# Fitting a minibinder to a KTSC domain

How does a small helical protein grip a patch of leucine and phenylalanine bordered by lysines and arginines? It has to cover the nonpolar surface while accommodating positive charges that prefer water or an acidic partner. That is the problem posed by this site on a KTSC domain-containing protein from Bacteroidota. All structures and outcomes here are a prediction model's view of the interface, with nothing measured in a lab.

Target sequence: MKVYANKKGDSGVLAYEVGRDFIRLRFRDSDKIYTYSNESAGMQNVTSMKRLAESGKGLSTFVTRNVRDKFEK

Starting binder, 80 residues: GLSVKEQLEQLVDEIDDLEDEFEREGSPAAEEDQQDVLNFMVAILNAKAAGASERALRRLKRQTERAIRQAKRRKRRRQQ

The binder meets the target with two helices. Helix 1 presents aspartates to the target's K8 and K57. Helix 2 lays L38, M41, V42 and L45 across the region around target L52 and F62, with polar residues reaching target R51, R65 and N66. Each candidate adds mutations to the current lead, the best binder so far, beginning with the starting design.

## E31T and L38W

On helix 2, E31 forms a salt bridge with target R65, and L38 rests against target T61 and F62. What happens with threonine and tryptophan in their places?

Result: A large predicted loss, with no reliable placement of the binder. Tryptophan may be too bulky here, and threonine cannot supply the charge, but the two effects cannot be separated.

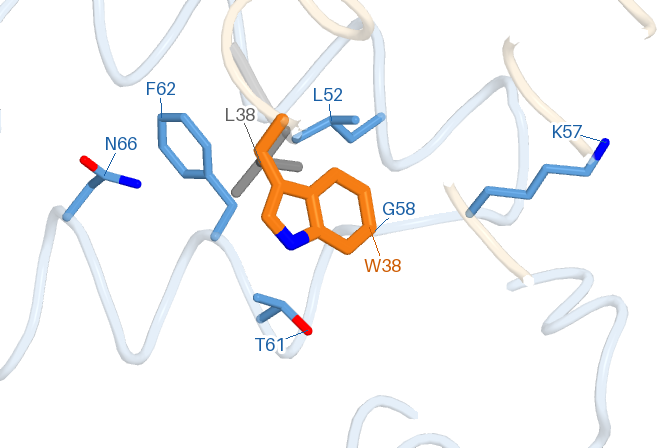
L38W overlaid on the earlier pose near target L52, T61 and F62, with the old side chain gray, the new one orange and target residues blue. The close-ups each come from a single predicted structure, whose polar contacts are dashed; the text goes by what most predictions agree on, which may be fewer bonds.

## D36V and V42I

Binder D36 has no steady partner on the target, while V42 sits against target S48, L52 and F62. How do these two helix 2 mutations fare?

Result: The candidate outperforms the start in silico and becomes the current lead. I42 touches the same three residues, and V36 makes no lasting contact. Isoleucine's extra carbon plausibly fills the nonpolar patch better, although an indirect contribution from V36 remains possible.

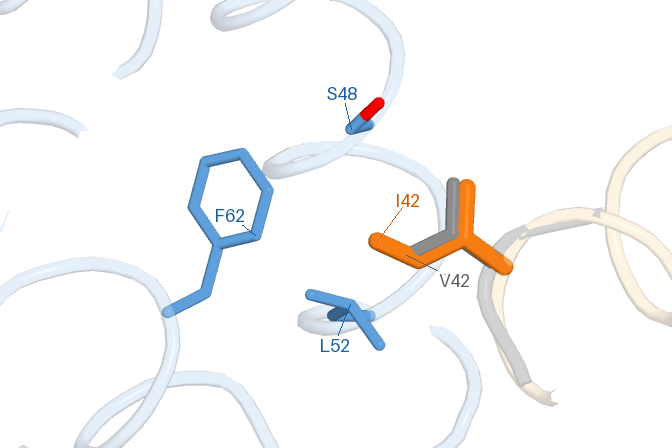
V42I beside target S48, L52 and F62.

## Q34E and L45V

On helix 2, Q34 touches target T61 and hydrogen-bonds to target R65, while L45 lies against target R51, L52 and S55. What follows from adding a charge at one and shortening the other?

Result: The candidate underperforms badly in silico, and its docking is uncertain. Valine may reach too little of the surface, and it favors helices less than leucine does. Any attraction between E34 and target R65 does not rescue the pair.

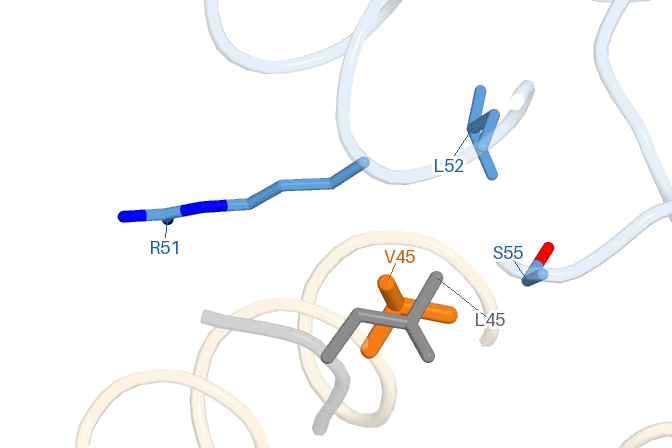
L45V beside target R51, L52 and S55.

## V12Q and I42S

V12 on helix 1 only grazes target K57, whereas I42 meets target S48, L52 and F62. What is the effect of making both polar?

Result: The predicted loss is large, and no dependable complex emerges. The likelier cause is serine, whose small polar side chain would leave target L52 and F62 poorly covered.

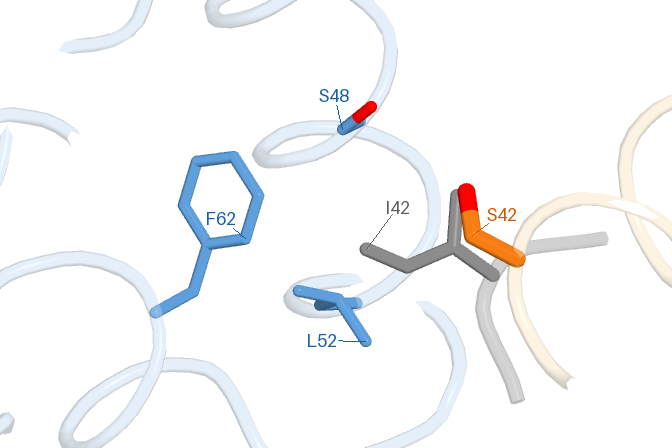
I42S overlaid on the earlier pose, with target S48, L52 and F62.

## E19F and L45I

E19 on helix 1 lightly brushes target G58 and T61, and L45 contacts target R51, L52 and S55. How do an aromatic ring and a leucine isomer compare?

Result: The prediction is about level, so the current lead stays. F19 settles against target G58 and T61, while I45 keeps only target R51. Among other shifts, binder E9 gains a salt bridge to target K57 and binder D16 loses its bridge to target K8. Gains and losses may cancel.

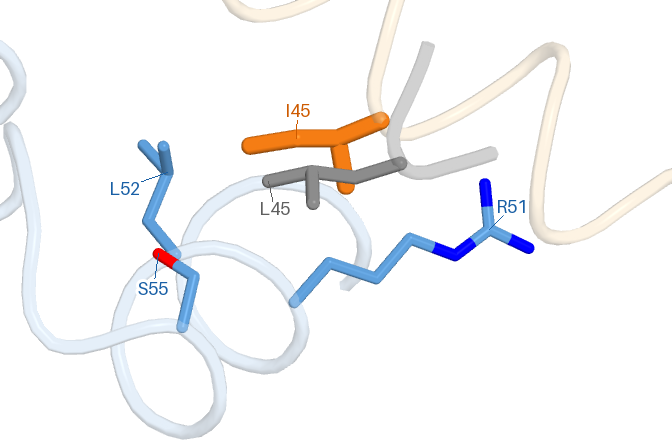
L45I with target R51, L52 and S55.

## D20P and L45F

D20 on helix 1 forms a salt bridge with target K8, close to the like charge of target D10. L45 lies on target R51, L52 and S55. What do proline and phenylalanine do here?

Result: They bring a large predicted loss and leave the binding geometry unresolved. Proline removes the charge and probably disturbs the helix, while the rigid ring may fit poorly where leucine sits.

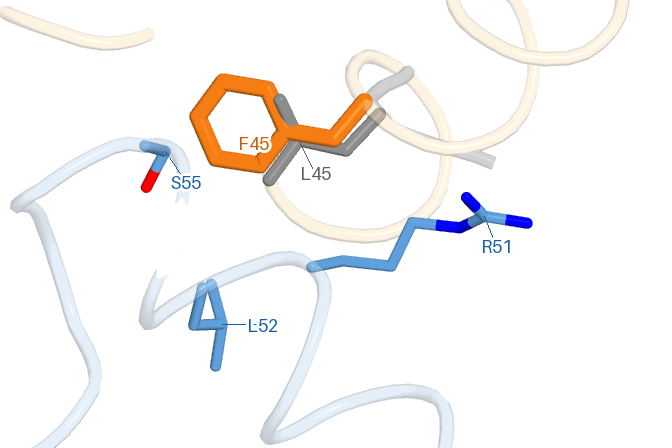
L45F near target R51, L52 and S55.

## D13R and L45F

D13 on helix 1 pairs with target K57. How does arginine there combine with phenylalanine in place of L45, the neighbor of target R51, L52 and S55?

Result: This candidate also underperforms by a wide margin in silico, without a trustworthy pose. R13 would be expected to repel target K57. L45F is common to both losses, but each time its companion could explain the outcome.

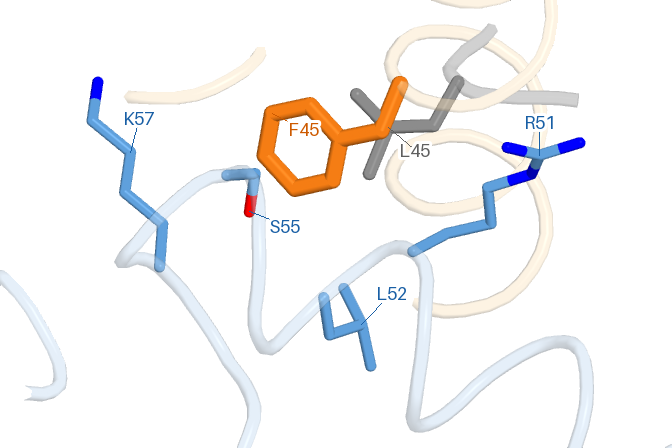
L45F among target R51, L52, S55 and K57.

## E19W and A49P

Binder E19 skims target G58 and T61, and A49 on helix 2 touches target R51. What comes of tryptophan and proline at these positions?

Result: A large predicted loss, and the binder cannot be placed with confidence. Proline lacks the backbone NH that a helix uses for hydrogen bonding, making it the stronger suspect, especially as an earlier candidate accommodates a ring at position 19.

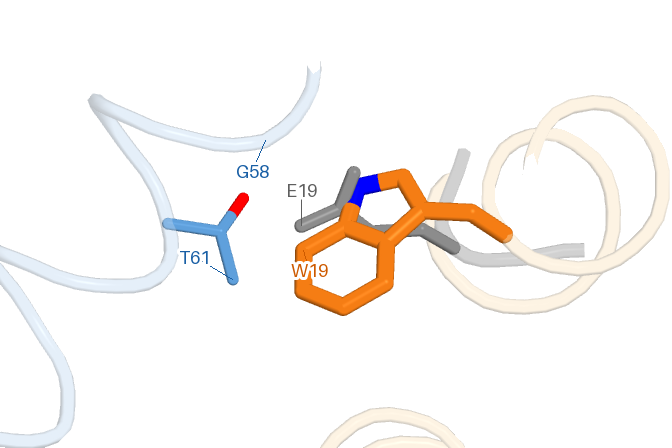
E19W beside target G58 and T61.

## Q10E and E19I

On helix 1, Q10 makes no consistent target contact, and E19 just reaches target G58 and T61. What if the first becomes acidic and the second nonpolar?

Result: A large predicted gain makes this the current lead, carrying both mutations along with D36V and V42I. I19 now rests against target T61, while E10 has no steady partner. Binder D16 loses its close packing with target K8 but keeps its polar bonds to it.

Isoleucine may suit the threonine's methyl group, and E10 preserves the binder's net charge opposite a basic site. These modest contact changes do not fully explain so large a gain, and neither mutation is tested alone.

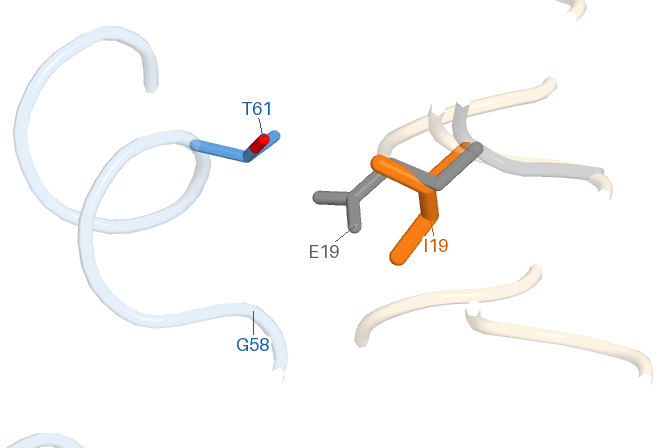
E19I beside target G58 and T61.

## E31Y and L38F

Binder E31 pairs with target R65, and L38 now touches target L52 as well as T61 and F62. How does the interface respond to two aromatic residues?

Result: The candidate falls far behind the current lead in silico, with no settled arrangement. As with E31T and L38W, an acid disappears while position 38 grows, so lost charge pairing, crowding or both may be responsible.

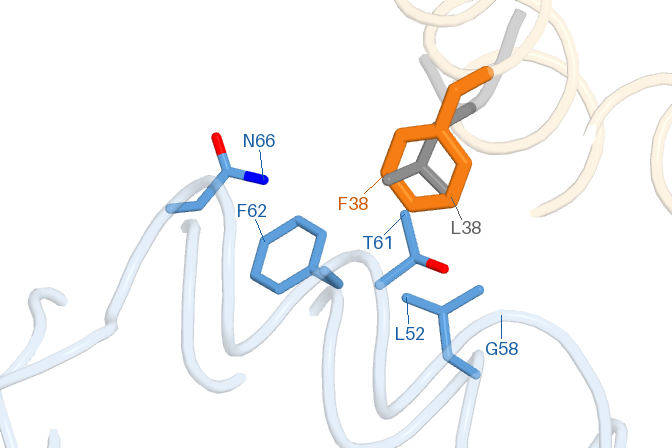
L38F among target L52, G58, T61, F62 and N66.

## D20R and E23Q

Binder D20 bridges to target K8 but sits near target D10. In the current lead, E23 on helix 1 forms a salt bridge with target R65. What happens when one charge is reversed and the other neutralized?

Result: A predicted loss. R20 pairs with target D10 but puts positive charge beside target K8, and Q23 hydrogen-bonds to target T61. Binder E31 loses its salt bridge and packing with target R65, although E31 and Q35 gain hydrogen bonds to that residue. The new interactions apparently do not repay the lost ones.

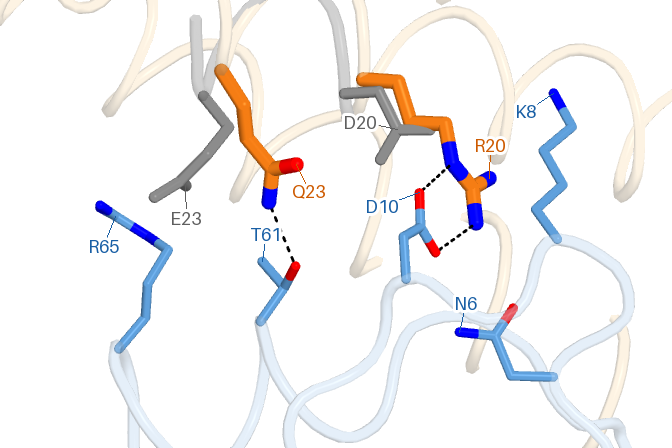
D20R and E23Q with target N6, K8, D10, T61 and R65.

## E23Q and A49F

Binder E23 pairs with target R65, and A49 lies against target R51. What does the same glutamine do alongside a much larger residue at 49?

Result: There is essentially no predicted change, and neither mutation is kept. Q23 has no steady contact, while F49 still meets target R51. Binder N46 loses its hydrogen bond to that arginine, and E31 and Q35 gain hydrogen bonds to target R65. The E23 bridge looks dispensable, which points toward D20R in the previous loss.

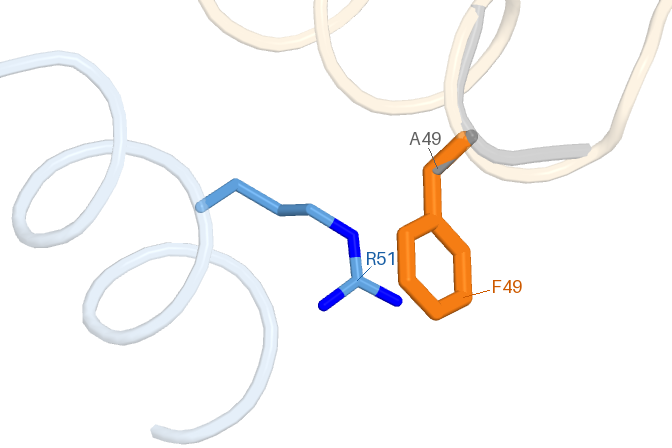
A49F next to target R51.

## D13W and I42N

Binder D13 forms a salt bridge with target K57, and I42 covers target S48, L52 and F62. How do tryptophan and asparagine perform?

Result: The pair underperforms heavily in silico and yields no convincing complex. Asparagine would put a polar amide against nonpolar side chains, echoing I42S, and losing the D13 charge may add to the cost.

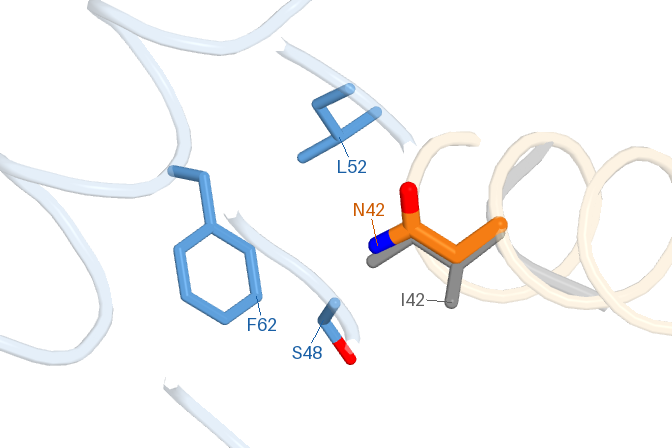
I42N overlaid on the earlier pose, with target S48, L52 and F62.

## L38F and L45V

Binder L38 contacts target L52, T61 and F62, while L45 contacts target R51, L52 and S55. What if one grows and the other shrinks, both staying nonpolar?

Result: A large predicted loss follows, with the binder's position in doubt. Since no charge changes, side-chain shape appears to matter beyond hydrophobicity, though either mutation could dominate.

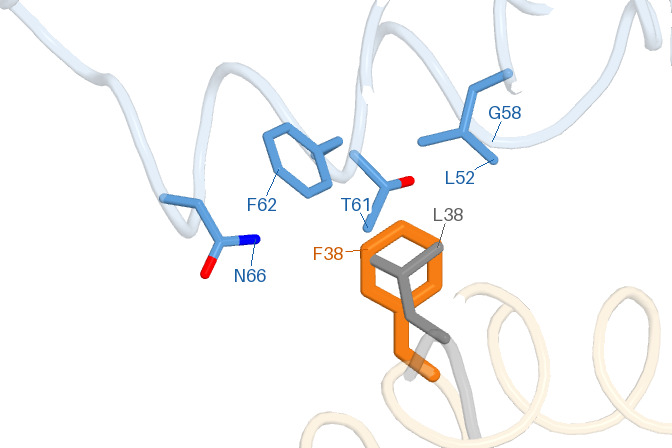
L38F near target L52, T61 and F62.

## E23D and E31D

Binder E23 and E31 reach target R65 from different helices, each forming a salt bridge. What is the effect of shortening both by one carbon?

Result: The candidate roughly ties in silico, and the current lead stands. D31 keeps the bridge and the packing, while D23 makes only glancing contact with target T61 and R65. Binder L38 loses touch with target T61. One acid paired with this arginine seems sufficient.

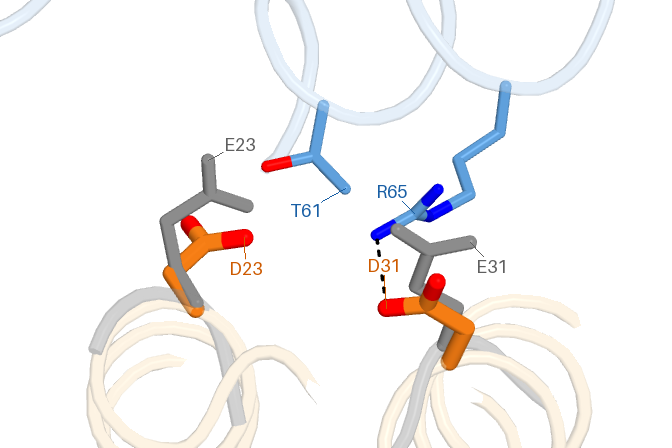
E23D and E31D with target T61 and R65.

## D13M and D16S

On helix 1, D13 pairs with target K57. D16 touches that lysine too, and holds target K8 through a salt bridge and a backbone hydrogen bond. How do neutral replacements fare?

Result: The predicted loss is large. M13 and S16 both lie against target K57, but the two salt bridges and the hydrogen bond are gone. Simple contact with a lysine seems a poor substitute for these polar interactions.

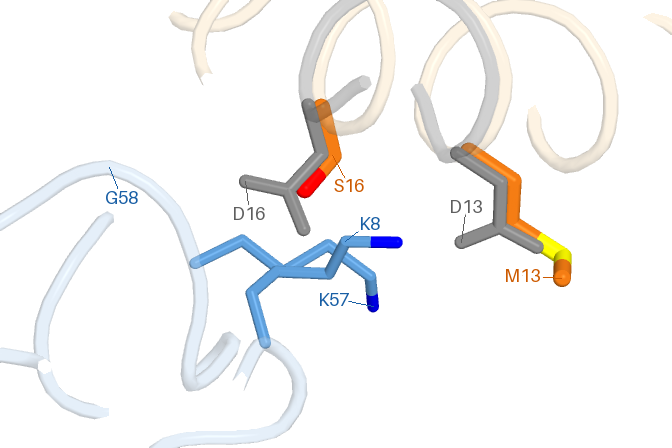
D13M and D16S with target K8, K57 and G58.

## D20V and I42V

Binder D20 pairs with target K8 near target D10, and I42 sits on target S48, L52 and F62. What does valine at both positions do?

Result: The candidate underperforms in silico. V20 touches target K8 without a salt bridge, and V42 keeps the same three neighbors. Binder D16 regains packing with target K8, while L38 loses target L52. This fits a preference for isoleucine at 42, but the missing acid could also account for it.

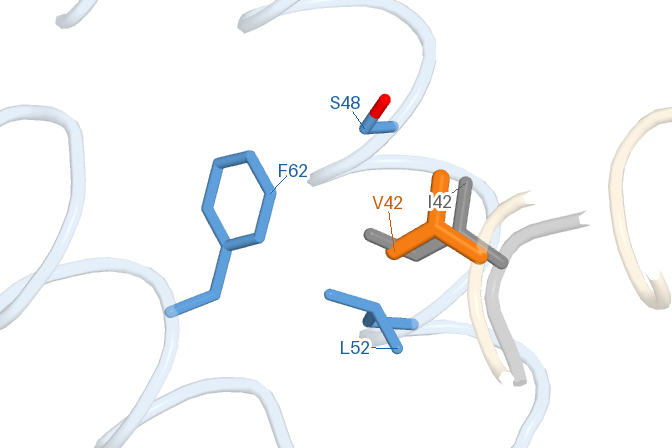
I42V beside target S48, L52 and F62.

## E31L and L45R

Binder E31 bridges to target R65, and L45 rests on target R51, L52 and S55. What happens when the charged position turns nonpolar and the nonpolar one turns charged?

Result: A large predicted loss, with no well-defined docking. R45 would bring positive charge next to target R51, and L31 cannot pair with target R65. Either mismatch could be enough.

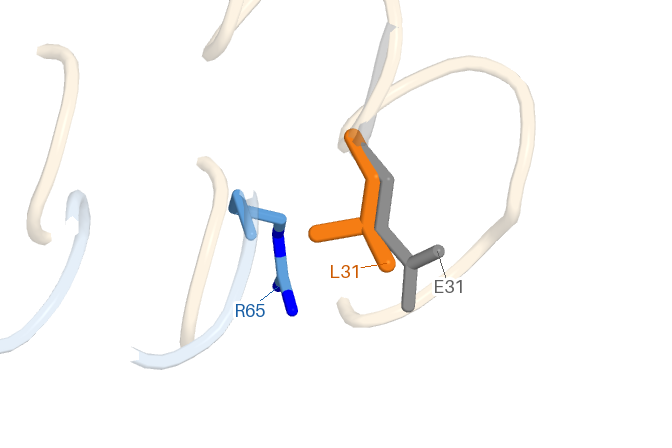
E31L overlaid on the earlier pose beside target R65.

## The final design and what the target wants

The best design is the Q10E and E19I candidate, which also carries D36V and V42I. It far outperforms the start in silico, and its interface is predicted with confidence.

Final sequence: GLSVKEQLEELVDEIDDLIDEFEREGSPAAEEDQQVVLNFMIAILNAKAAGASERALRRLKRQTERAIRQAKRRKRRRQQ

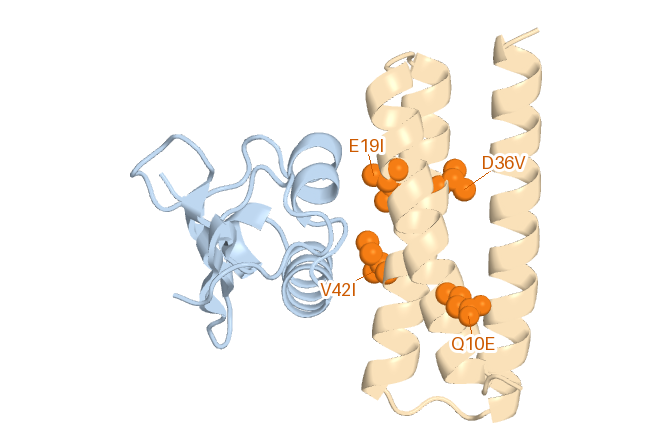
The final complex, with the target pale blue, the binder pale orange and the side chains changed by Q10E, E19I, D36V and V42I as orange spheres.

Because the mutations come in pairs, preferences at single positions are inferences. The predictions favor an aliphatic center on helix 2, with leucine at 38, isoleucine at 42 and leucine at 45 covering the region around target L52 and F62. Isoleucine at 45 is tolerated alongside E19F. Binder M41 also belongs to this surface but is never varied. On helix 1, isoleucine at 19 appears to suit target T61.

Around that center, the predictions favor acids facing the target's positive charges: binder D13, D16, D17 and D20 toward target K57 and K8, and glutamate or aspartate at 31 toward target R65. Binder Q34, Q35 and N46 add hydrogen bonds, while positions 23 and 49 seem more permissive.

The predictions disfavor candidates with polar residues at 42, aromatic rings at 38, or valine, phenylalanine or arginine at 45. They also argue against proline within either contact helix, and against neutralizing or reversing the acids at binder positions 13, 16, 20 and 31.